Target, a bacterial Smr domain-containing protein (possibly one domain of it): MSVRIVNVEEGFPTRDQALQKLAAAMPRARKDGITVLKVIHGYGSTGVGGILRPVIRNFLRQEKEAGSIQLFVNGESFSSFDTRSKQLLAGAPELLLDSDLGGNNKGVTLILL

Starting binder, a nanobody: QVQLAETGGGLVQPGGARTLSCAASESILSNSLSGWYRQAPGKPRELVAEINSKGNAAYGDSLKGRFTISRDNAANTVNLQMNNLAPEDTALYYCNAWAIVNEAVVDYWGQGTQVTVSS

Here is the predicted structure of the unmutated complex.
């Protein structure tokens, strides 16, 4: 069981570059036996995160509907009290020690592959 | 063989306050997810509060903002400050910690300390 971090905000990418980086990382992670991706996309006005967050989360909504991922959890909702987060934790128990658990981090989204 | 020991329980009047303390026998709490659970008679055990290694705290909705969790790394303790206690807070309170030991996730539990709020 493992977690991988994918930083799609790095280098101030366009929307398409960020999506392509995430889309390429997903099959690579599955091949490597990764169960959870933590995507760093940022948020707010101090970078490209205000643009990337909704784009990334819309893409993930489409992937969930297509059955390509089991679920995703917004970083601001990631906690031991959240139902979908409990499913993430069951898939990757080391997330109990993740620094963003309970941290209300709007700049990340966690994916259960 | 890490041991967790709770103190601070006892009988308290409604509206009163108590601080529960959980001491670890080894210096593990700064690298753990630790917290407090409680179990009232005939009810399932429920998570009350937790604090991660970075100091992020989370609380159950039933607390109504009355409880505060903190960690003292120098004393190797995790503390639960409980204010405005009511009879529904009567329960056995357990300290818990999760850590990675030799690449495995391991949990530790205390024996529990009883808090009883007189009705």
């Amino acid at each position: 069981m493992s977690v991988r971090i994918v930083n799609v905000e790095e280098g101030f990418p366009t929307r398409d570059q960020a999506l392509q980086k995430l889309a390429a990382a997903m099959p690579r992670a599955r091949k490597d036996g990764i169960t959870v991706l933590k995507v760093i996309h940022g948020y707010g006005s101090t970078g490209v995160g205000g643009i990337l967050r909704p784009v990334i989360r819309n893409f993930l909504r489409q992937e969930k509907e297509a059955g390509s991922i089991q679920l995703f959890v917004n970083g601001e909702s990631f906690s031991s009290f959240d139902t979908r987060s409990k499913q993430l934790l069951a898939g990757a128990p080391e997330l109990l020690l993740d620094s963003d658990l309970g941290g209300n981090n709007k700049g990340v989204t966690l994916i259960l592959l | 063989q890490v041991q967790l020991a709770e103190t601070g329980g006892g009988l308290v009047q409604p509206g009163g306050a108590r601080t529960l303390s959980c001491a670890a026998s080894e210096s593990i709490l700064s690298n753990s997810l630790s917290g407090w659970y409680r179990q009232a008679p005939g009810k399932p055990r429920e998570l009350v509060a937790e604090i991660n290694s970075k100091g992020n705290a989370a609380y159950g909705d039933s607390l109504k903002g009355r409880f505060t969790i903190s960690r003292d790394n120098a004393a190797n303790t995790v503390n639960l400050q409980m204010n405005n206690l009511a009879p529904e807070d009567t329960a056995l309170y357990y300290c818990n910690a999760w850590a990675i030991v030799n690449e495995a996730v391991v949990d530790y539990w205390g024996q529990g300390t009883q808090v009883t709020v007189s009705s």

Residues are numbered straight along each chain. The complexes were modelled, and every binding label below comes from computed judgements of the interface, not from experiments.

The site on the target combined two surfaces. One was the greasy face of a helix, with Pro93, Leu96 and Leu97. The other was loop: Ser80 and Phe81 in one stretch, and Ser99, Leu101, Gly102 and Gly103 in another. The acidic residues Glu94, Asp98 and Asp100 lay in the same region.

The starting nanobody met this site with all three binding loops. Leu33 in CDR1 lay against the target's Leu96 and Leu101. In CDR2, Glu50 hydrogen-bonded to Ser80, while the side chains of Asn52 and Asn56 hydrogen-bonded to the backbone of Leu101 and Ser99. In CDR3, Trp98, Ile100 and Val105 covered the helix. Leu47, from the framework, added contact with Ser80 and Phe81. Each variant below made one replacement in the working design, the best predicted binder up to that point.

## Variant 1: Lys54 to Asn

Lys54, in CDR2, rested against the target's Ser99. The replacement exchanged a long, positively charged side chain for a shorter, neutral one.

Here's what Lys54 to Asn was predicted to do to this binder: it lowers affinity. The starting design stayed in place. The modelled complex was too uncertain to give reliable contacts, but losing a positive charge near the target's acidic residues may have contributed.

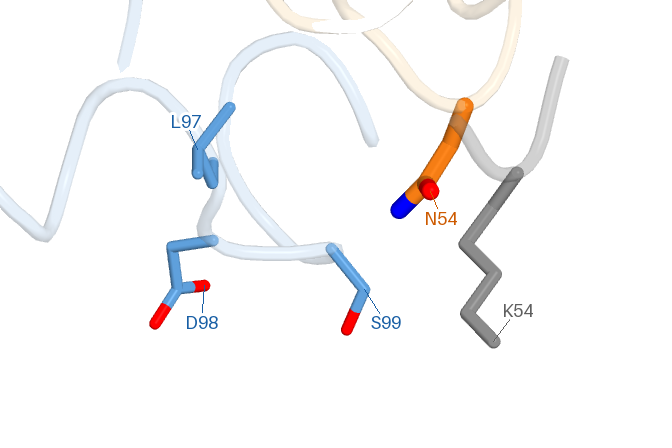
Lys54 to Asn, with the old side chain in gray, the new one in orange and the target's Leu97, Asp98 and Ser99 in blue. These views use one predicted model apiece and draw its polar contacts as dashes; a bond that most other predictions lack is treated as absent in the text.

## Variant 2: Tyr59 to Val

Tyr59, at the end of CDR2, only grazed the target's Phe81. Valine is smaller and has no aromatic ring.

Entry Tyr59 to Val, predicted effect: about neutral for binding. The working design was unchanged. Valine made the same marginal contact with Phe81, so this position probably contributed little with either side chain.

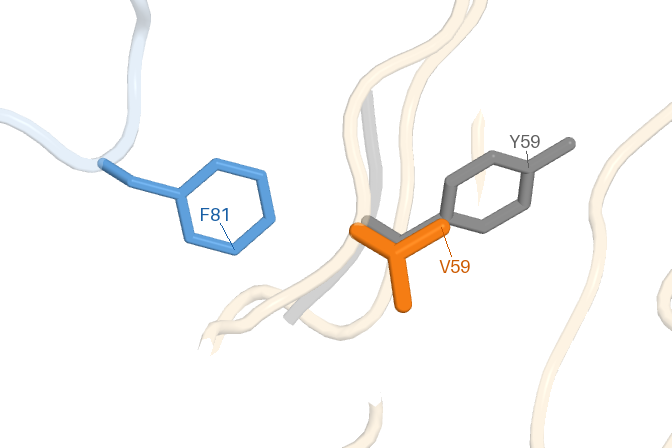
Tyr59 to Val beside the target's Phe81.

## Variant 3: Leu33 to Ala

Leu33, in CDR1, sat against two target leucines, Leu96 and Leu101. Alanine keeps the greasy character but removes most of the bulk.

Scored Leu33 to Ala. Verdict: a large predicted loss. The replacement was dropped. No trustworthy set of contacts came out of the model; the likely reason is that alanine is too small to cover both leucines.

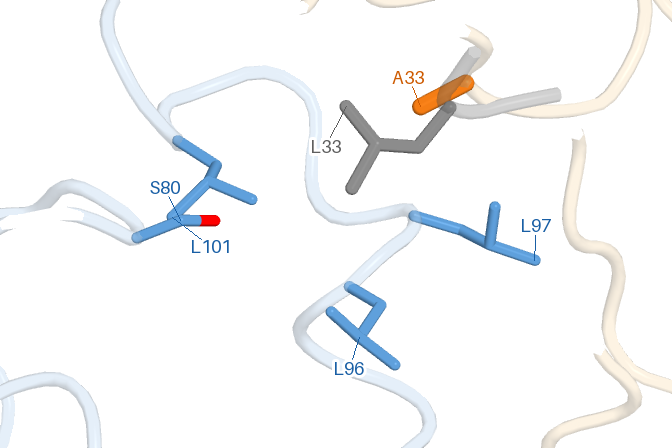
Leu33 to Ala, laid onto the earlier design's pose, with the target's Ser80, Leu96, Leu97 and Leu101.

## Variant 4: Glu50 to Ile

Glu50, in CDR2, hydrogen-bonded to the target's Ser80 and also lay against it. Isoleucine is greasy and cannot form a side-chain hydrogen bond.

The Glu50 to Ile variant should bind the target far less tightly than the working design, according to the prediction, so glutamate stayed. The new contacts could not be read with confidence, but a greasy side chain is a plausible mismatch for a polar serine.

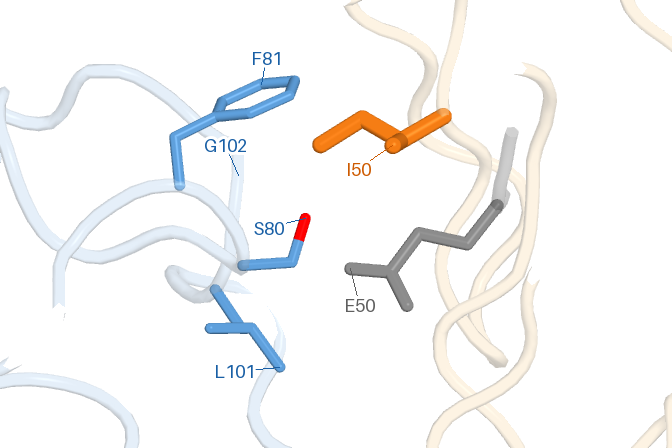
Glu50 to Ile, with the target's Ser80, Phe81, Leu101 and Gly102.

## Variant 5: Glu50 to Tyr

The same glutamate, with its hydrogen bond to the target's Ser80, was replaced by tyrosine. Tyrosine can form hydrogen bonds, but it is bulky and uncharged.

Here's what Glu50 to Tyr was predicted to do to this binder: it lowers affinity, by a large margin. Glutamate was kept. Again the model left the contacts unresolved. Hydrogen-bonding ability alone was apparently not enough; the missing negative charge may matter.

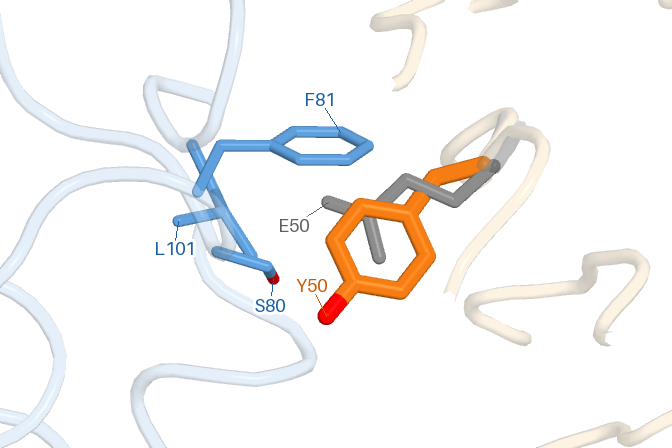
Glu50 to Tyr, laid onto the earlier design's pose, with the target's Ser80, Phe81 and Leu101.

## Variant 6: Ala58 to Tyr

Ala58, in CDR2, made a small contact with the target's Phe81. Tyrosine puts a large aromatic ring where there had been a single methyl group.

Entry Ala58 to Tyr, predicted effect: strongly unfavorable for binding. Alanine remained. The interface could not be modelled reliably, and the likeliest explanation is size: the ring may have been too large for the space.

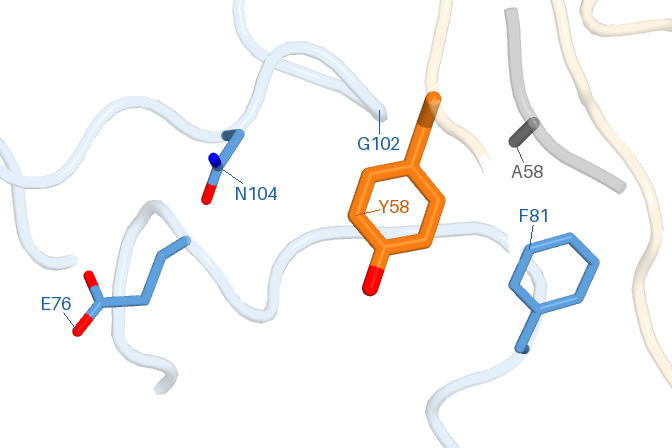
Ala58 to Tyr, with the target's Glu76, Phe81, Gly102 and Asn104.

## Variant 7: Leu33 to Val

Leu33, still in contact with the target's Leu96 and Leu101, was replaced by valine. This is a milder change than alanine, since valine is greasy and only slightly smaller than leucine.

Scored Leu33 to Val. Verdict: a large predicted loss. Leucine stayed. The contacts were once more too uncertain to interpret, but the result fits the idea that this position needs leucine's full reach.

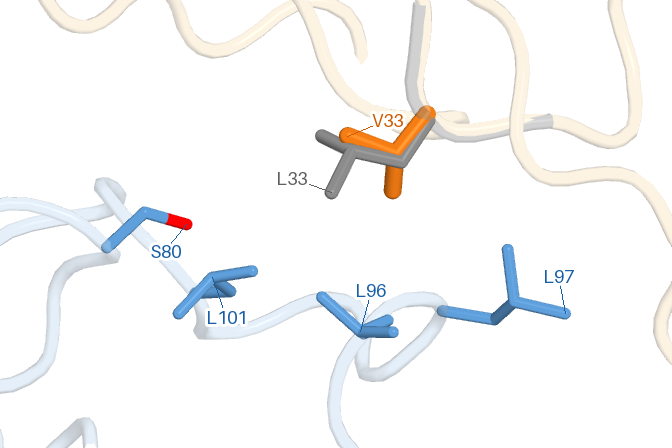
Leu33 to Val, laid onto the earlier design's pose, with the target's Ser80, Leu96, Leu97 and Leu101.

## Variant 8: Trp98 to Arg

The binder's Trp98, in CDR3, lay against the target's Leu96. Arginine replaces the broad aromatic ring with a long, flexible, positively charged chain.

The Trp98 to Arg variant should bind the target far more tightly than the working design, by prediction, and it became the new working design. Arginine kept the contact with Leu96, and the binder's Asn52 gained a hydrogen bond to the backbone of the target's Asp98. The positive charge probably suits this acidic region, although no direct contact between arginine and an acidic residue was seen.

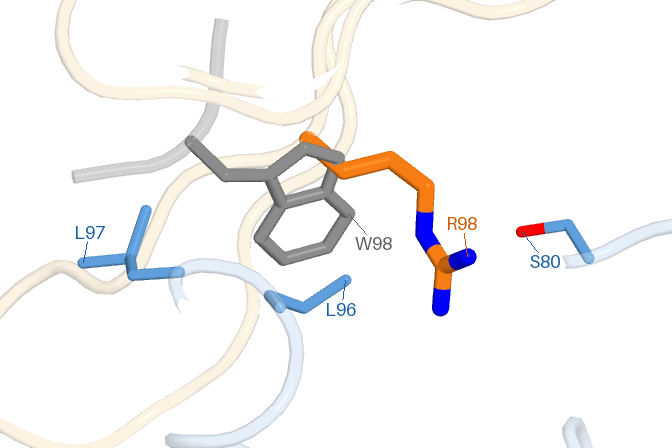
Trp98 to Arg, with the target's Ser80, Leu96 and Leu97.

## Variant 9: Arg98 to Thr

The newly placed Arg98 touched the target's Leu96. Threonine is polar but short and uncharged.

Here's what Arg98 to Thr was predicted to do to this binder: it lowers affinity, by a large margin. Arginine was retained. Threonine still touched Leu96, so that contact cannot explain the drop. The lost positive charge is the more likely reason.

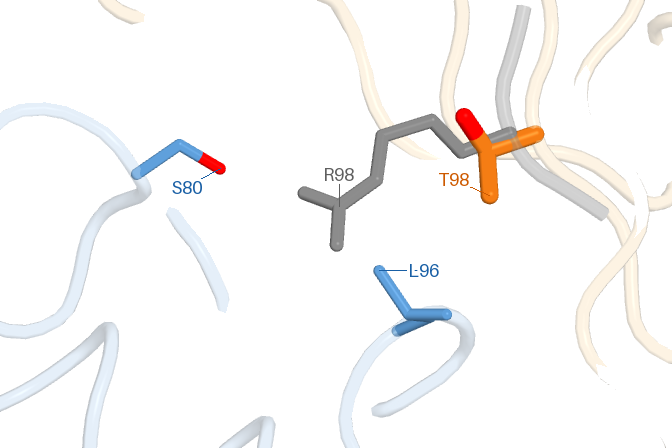
Arg98 to Thr, with the target's Ser80 and Leu96.

## Variant 10: Val105 to Ile

Val105, in CDR3, lay against the target's Pro93 and Leu96 on the helix. Isoleucine has the same branched, greasy character with one more carbon.

Entry Val105 to Ile, predicted effect: favorable for binding. Isoleucine was carried forward. It touched the same two residues, and its extra bulk probably covered that greasy surface a little better.

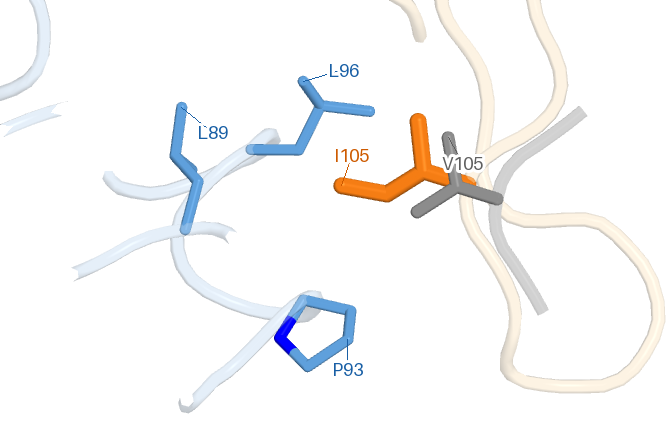
Val105 to Ile, with the target's Leu89, Pro93 and Leu96.

## Variant 11: Glu103 to Gly

Glu103, in CDR3, was at the margin of the interface, just reaching the target's Pro93. Glycine removes the whole side chain, including its charge.

Scored Glu103 to Gly. Verdict: roughly neutral, as predicted. The working design kept glutamate. Glycine had the same faint contact with Pro93, and although Asn56 lost its contact with the target's Gly102, the overall prediction hardly moved. The side chain probably did little here.

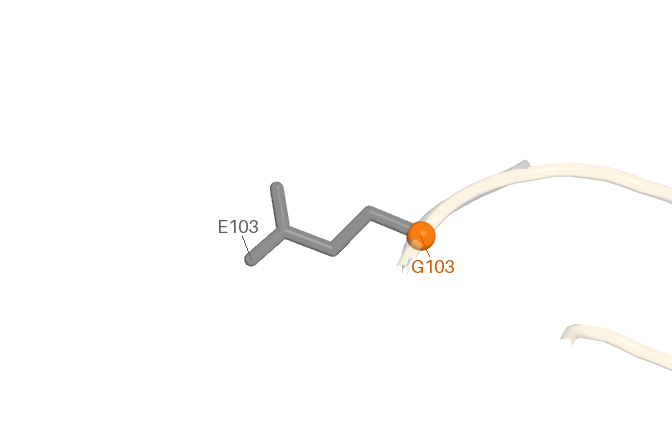
Glu103 to Gly, with no target residue close enough to be drawn.

## Variant 12: Ile105 to Tyr

Ile105 now covered the target's Pro93 and Leu96. Tyrosine is larger, aromatic and partly polar.

The Ile105 to Tyr variant should bind the target less tightly than the working design, the prediction said, so isoleucine stayed. Tyrosine kept Leu96 but lost Pro93. Arg98 and Asn56 gained hydrogen bonds, to Ser80 and to the backbone of Leu101, yet these did not make up the difference. A compact, greasy side chain seems to suit this patch better.

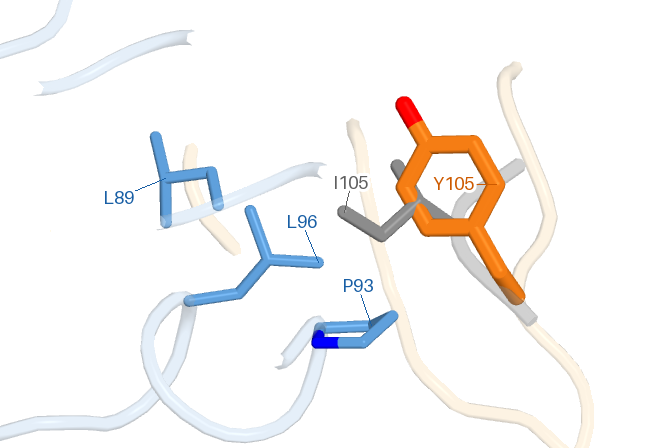
Ile105 to Tyr, with the target's Leu89, Pro93 and Leu96.

## Variant 13: Asn52 to Met

The side chain of Asn52, in CDR2, hydrogen-bonded to the backbone of the target's Asp98 and Leu101. Methionine is longer and greasy.

Here's what Asn52 to Met was predicted to do to this binder: it lowers affinity, by a large margin. Asparagine was kept. Methionine lay against Leu101 and Gly102 without those hydrogen bonds, and Leu33 lost its contact with Leu101. The longer side chain may have disturbed its neighbors.

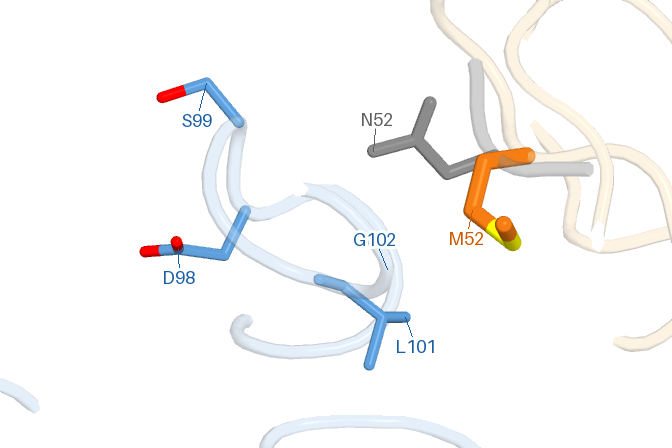
Asn52 to Met, with the target's Asp98, Ser99, Leu101 and Gly102.

## Variant 14: Ile100 to Leu

Ile100, in CDR3, lay against the target's Glu94, Leu96 and Leu97. Leucine is the same size but branches differently.

Entry Ile100 to Leu, predicted effect: about neutral for binding. Isoleucine stayed. Leucine touched Pro93, Glu94 and Leu97, exchanging one greasy neighbor for another, which may be why little changed.

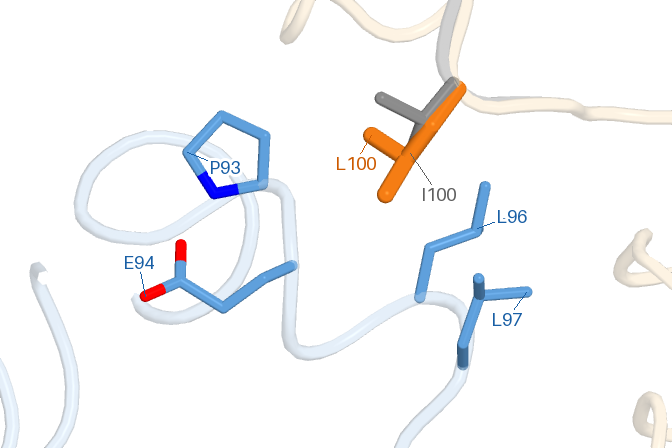
Ile100 to Leu, with the target's Pro93, Glu94, Leu96 and Leu97.

## Variant 15: Ile100 to Val

The same isoleucine, over the same part of the helix, was replaced by the slightly smaller valine.

Scored Ile100 to Val. Verdict: about neutral, again a prediction. The working design did not change. Valine touched Pro93 and Leu96, while Ile105 picked up contact with Leu89. The position appears to accept greasy side chains of somewhat different sizes.

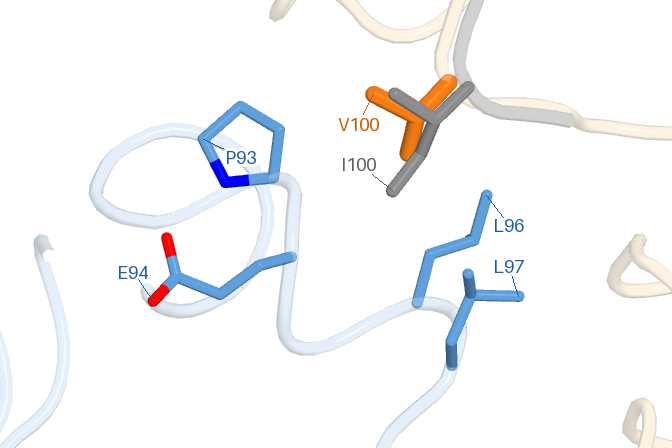
Ile100 to Val, with the target's Pro93, Glu94, Leu96 and Leu97.

## Variant 16: Asn52 to Ala

Asn52 still hydrogen-bonded to the backbone of the target's Asp98 and Leu101. Alanine gives up both bonds, leaving a single small methyl group.

The Asn52 to Ala variant should bind the target more tightly than the working design, by prediction, and it was carried forward. Alanine touched Leu101, Asn56 gained a hydrogen bond to that residue's backbone, and Ile105 reached Leu89. A small, greasy side chain may fit better beside Leu101 than either asparagine or the long methionine.

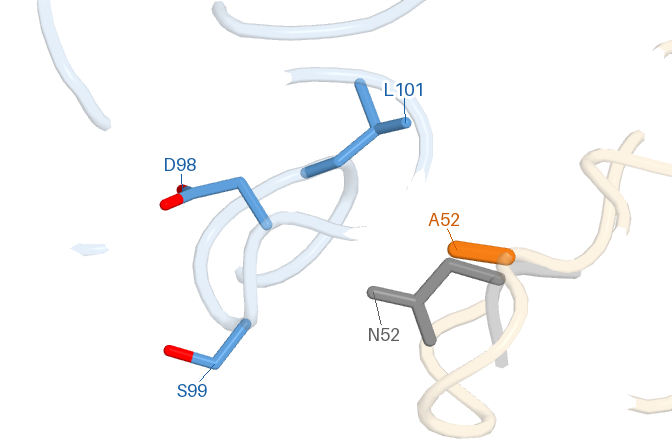
Asn52 to Ala, with the target's Asp98, Ser99 and Leu101.

## Variant 17: Glu103 to Tyr

Glu103, still at the edge near the target's Pro93, was replaced by a large aromatic residue.

Here's what Glu103 to Tyr was predicted to do to this binder: it keeps affinity about unchanged. Glutamate stayed. Tyrosine came no closer to Pro93 in any meaningful way, consistent with a position too peripheral to matter much.

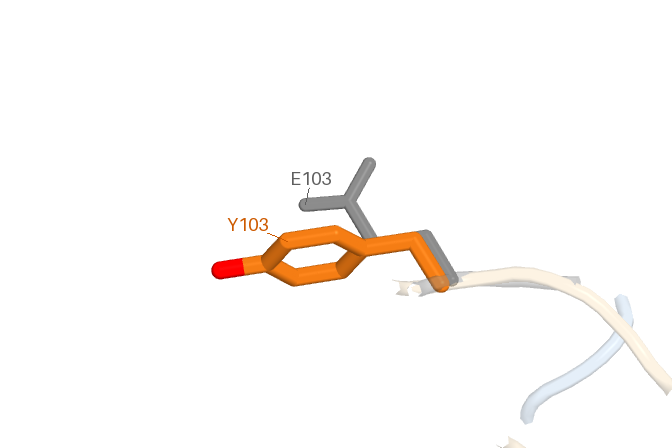
Glu103 to Tyr, with no target residue close enough to be drawn.

## Variant 18: Glu50 to Pro

Glu50 now hydrogen-bonded to both the side chain and the backbone of the target's Ser80. Proline is rigid, and its side chain cannot form hydrogen bonds.

Entry Glu50 to Pro, predicted effect: strongly unfavorable for binding. Glutamate was kept. Proline still touched Ser80, and Phe81 as well, but both hydrogen bonds were gone, along with several contacts made by Ala52, Ile100 and Ile105. Touching Ser80 was evidently no substitute for glutamate's polar, charged group.

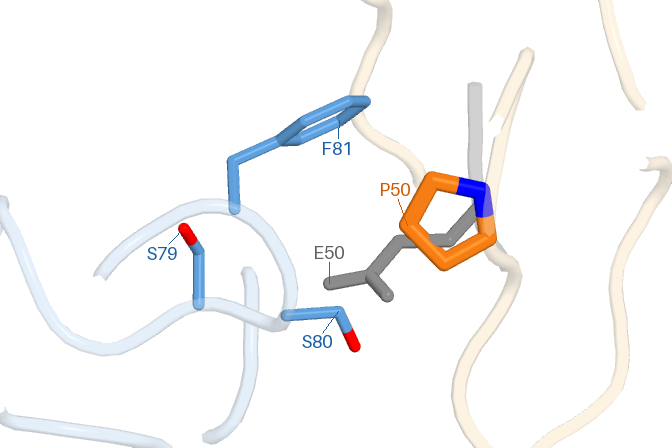
Glu50 to Pro, with the target's Ser79, Ser80 and Phe81.

## Variant 19: Ala58 to Phe

Ala58 continued to make its small contact with the target's Phe81. Phenylalanine is large and aromatic, without tyrosine's hydroxyl.

Scored Ala58 to Phe. Verdict: a large predicted loss. Alanine stayed. Phenylalanine touched more of the target, reaching Ser79, Phe81 and Gly102, but Ala52 lost Leu101 and Arg98 lost Leu96. The ring's bulk probably pushed other parts of the interface out of place.

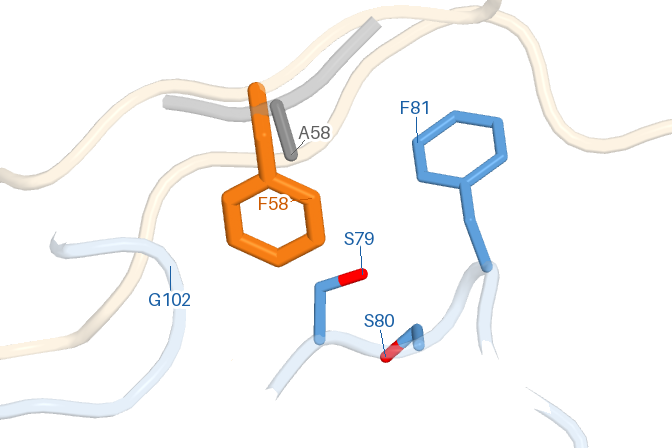
Ala58 to Phe, with the target's Ser79, Ser80, Phe81 and Gly102.

## The best design and its lessons

The best predicted binder carried three replacements, Trp98 to Arg, Val105 to Ile and Asn52 to Ala, and was predicted to bind far better than the starting nanobody: QVQLAETGGGLVQPGGARTLSCAASESILSNSLSGWYRQAPGKPRELVAEIASKGNAAYGDSLKGRFTISRDNAANTVNLQMNNLAPEDTALYYCNARAIVNEAIVDYWGQGTQVTVSS

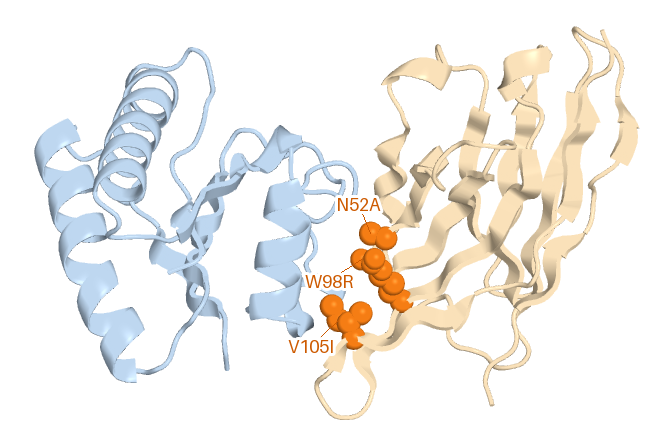
The whole final complex, with the target in pale blue, the binder in pale orange and the side chains that differ from the start as orange spheres.

The predictions favor a binder that covers the target's leucines with well-fitted greasy side chains and meets its polar loop with a charged one. At position 33, leucine was favored over both smaller replacements, facing the target's Leu96 and Leu101. At 105, a compact branched side chain such as isoleucine suited Pro93 and Leu96 better than tyrosine. Position 100 was more tolerant: isoleucine, leucine and valine were about equal.

Glutamate at 50 stood out as the polar anchor on Ser80, since greasy, aromatic and rigid replacements all brought large predicted losses. Arginine at 98 was strongly favored over both tryptophan and threonine, probably for its positive charge. Lysine at 54 may help in a similar way, though only one replacement was tried there.

Small side chains were favored at two CDR2 positions. Alanine at 58 was far better than either large aromatic, and alanine at 52 did better than asparagine, even at the cost of two hydrogen bonds, while methionine did much worse. Positions 59 and 103, at the edge, had little influence in the replacements tried.

What to avoid, then, is bulk at 52 and 58, trimming at 33, and loss of charge at 50 or 98. A longer list of contacts is not a reliable guide either: phenylalanine at 58 touched more of the target and was still predicted to bind far less tightly.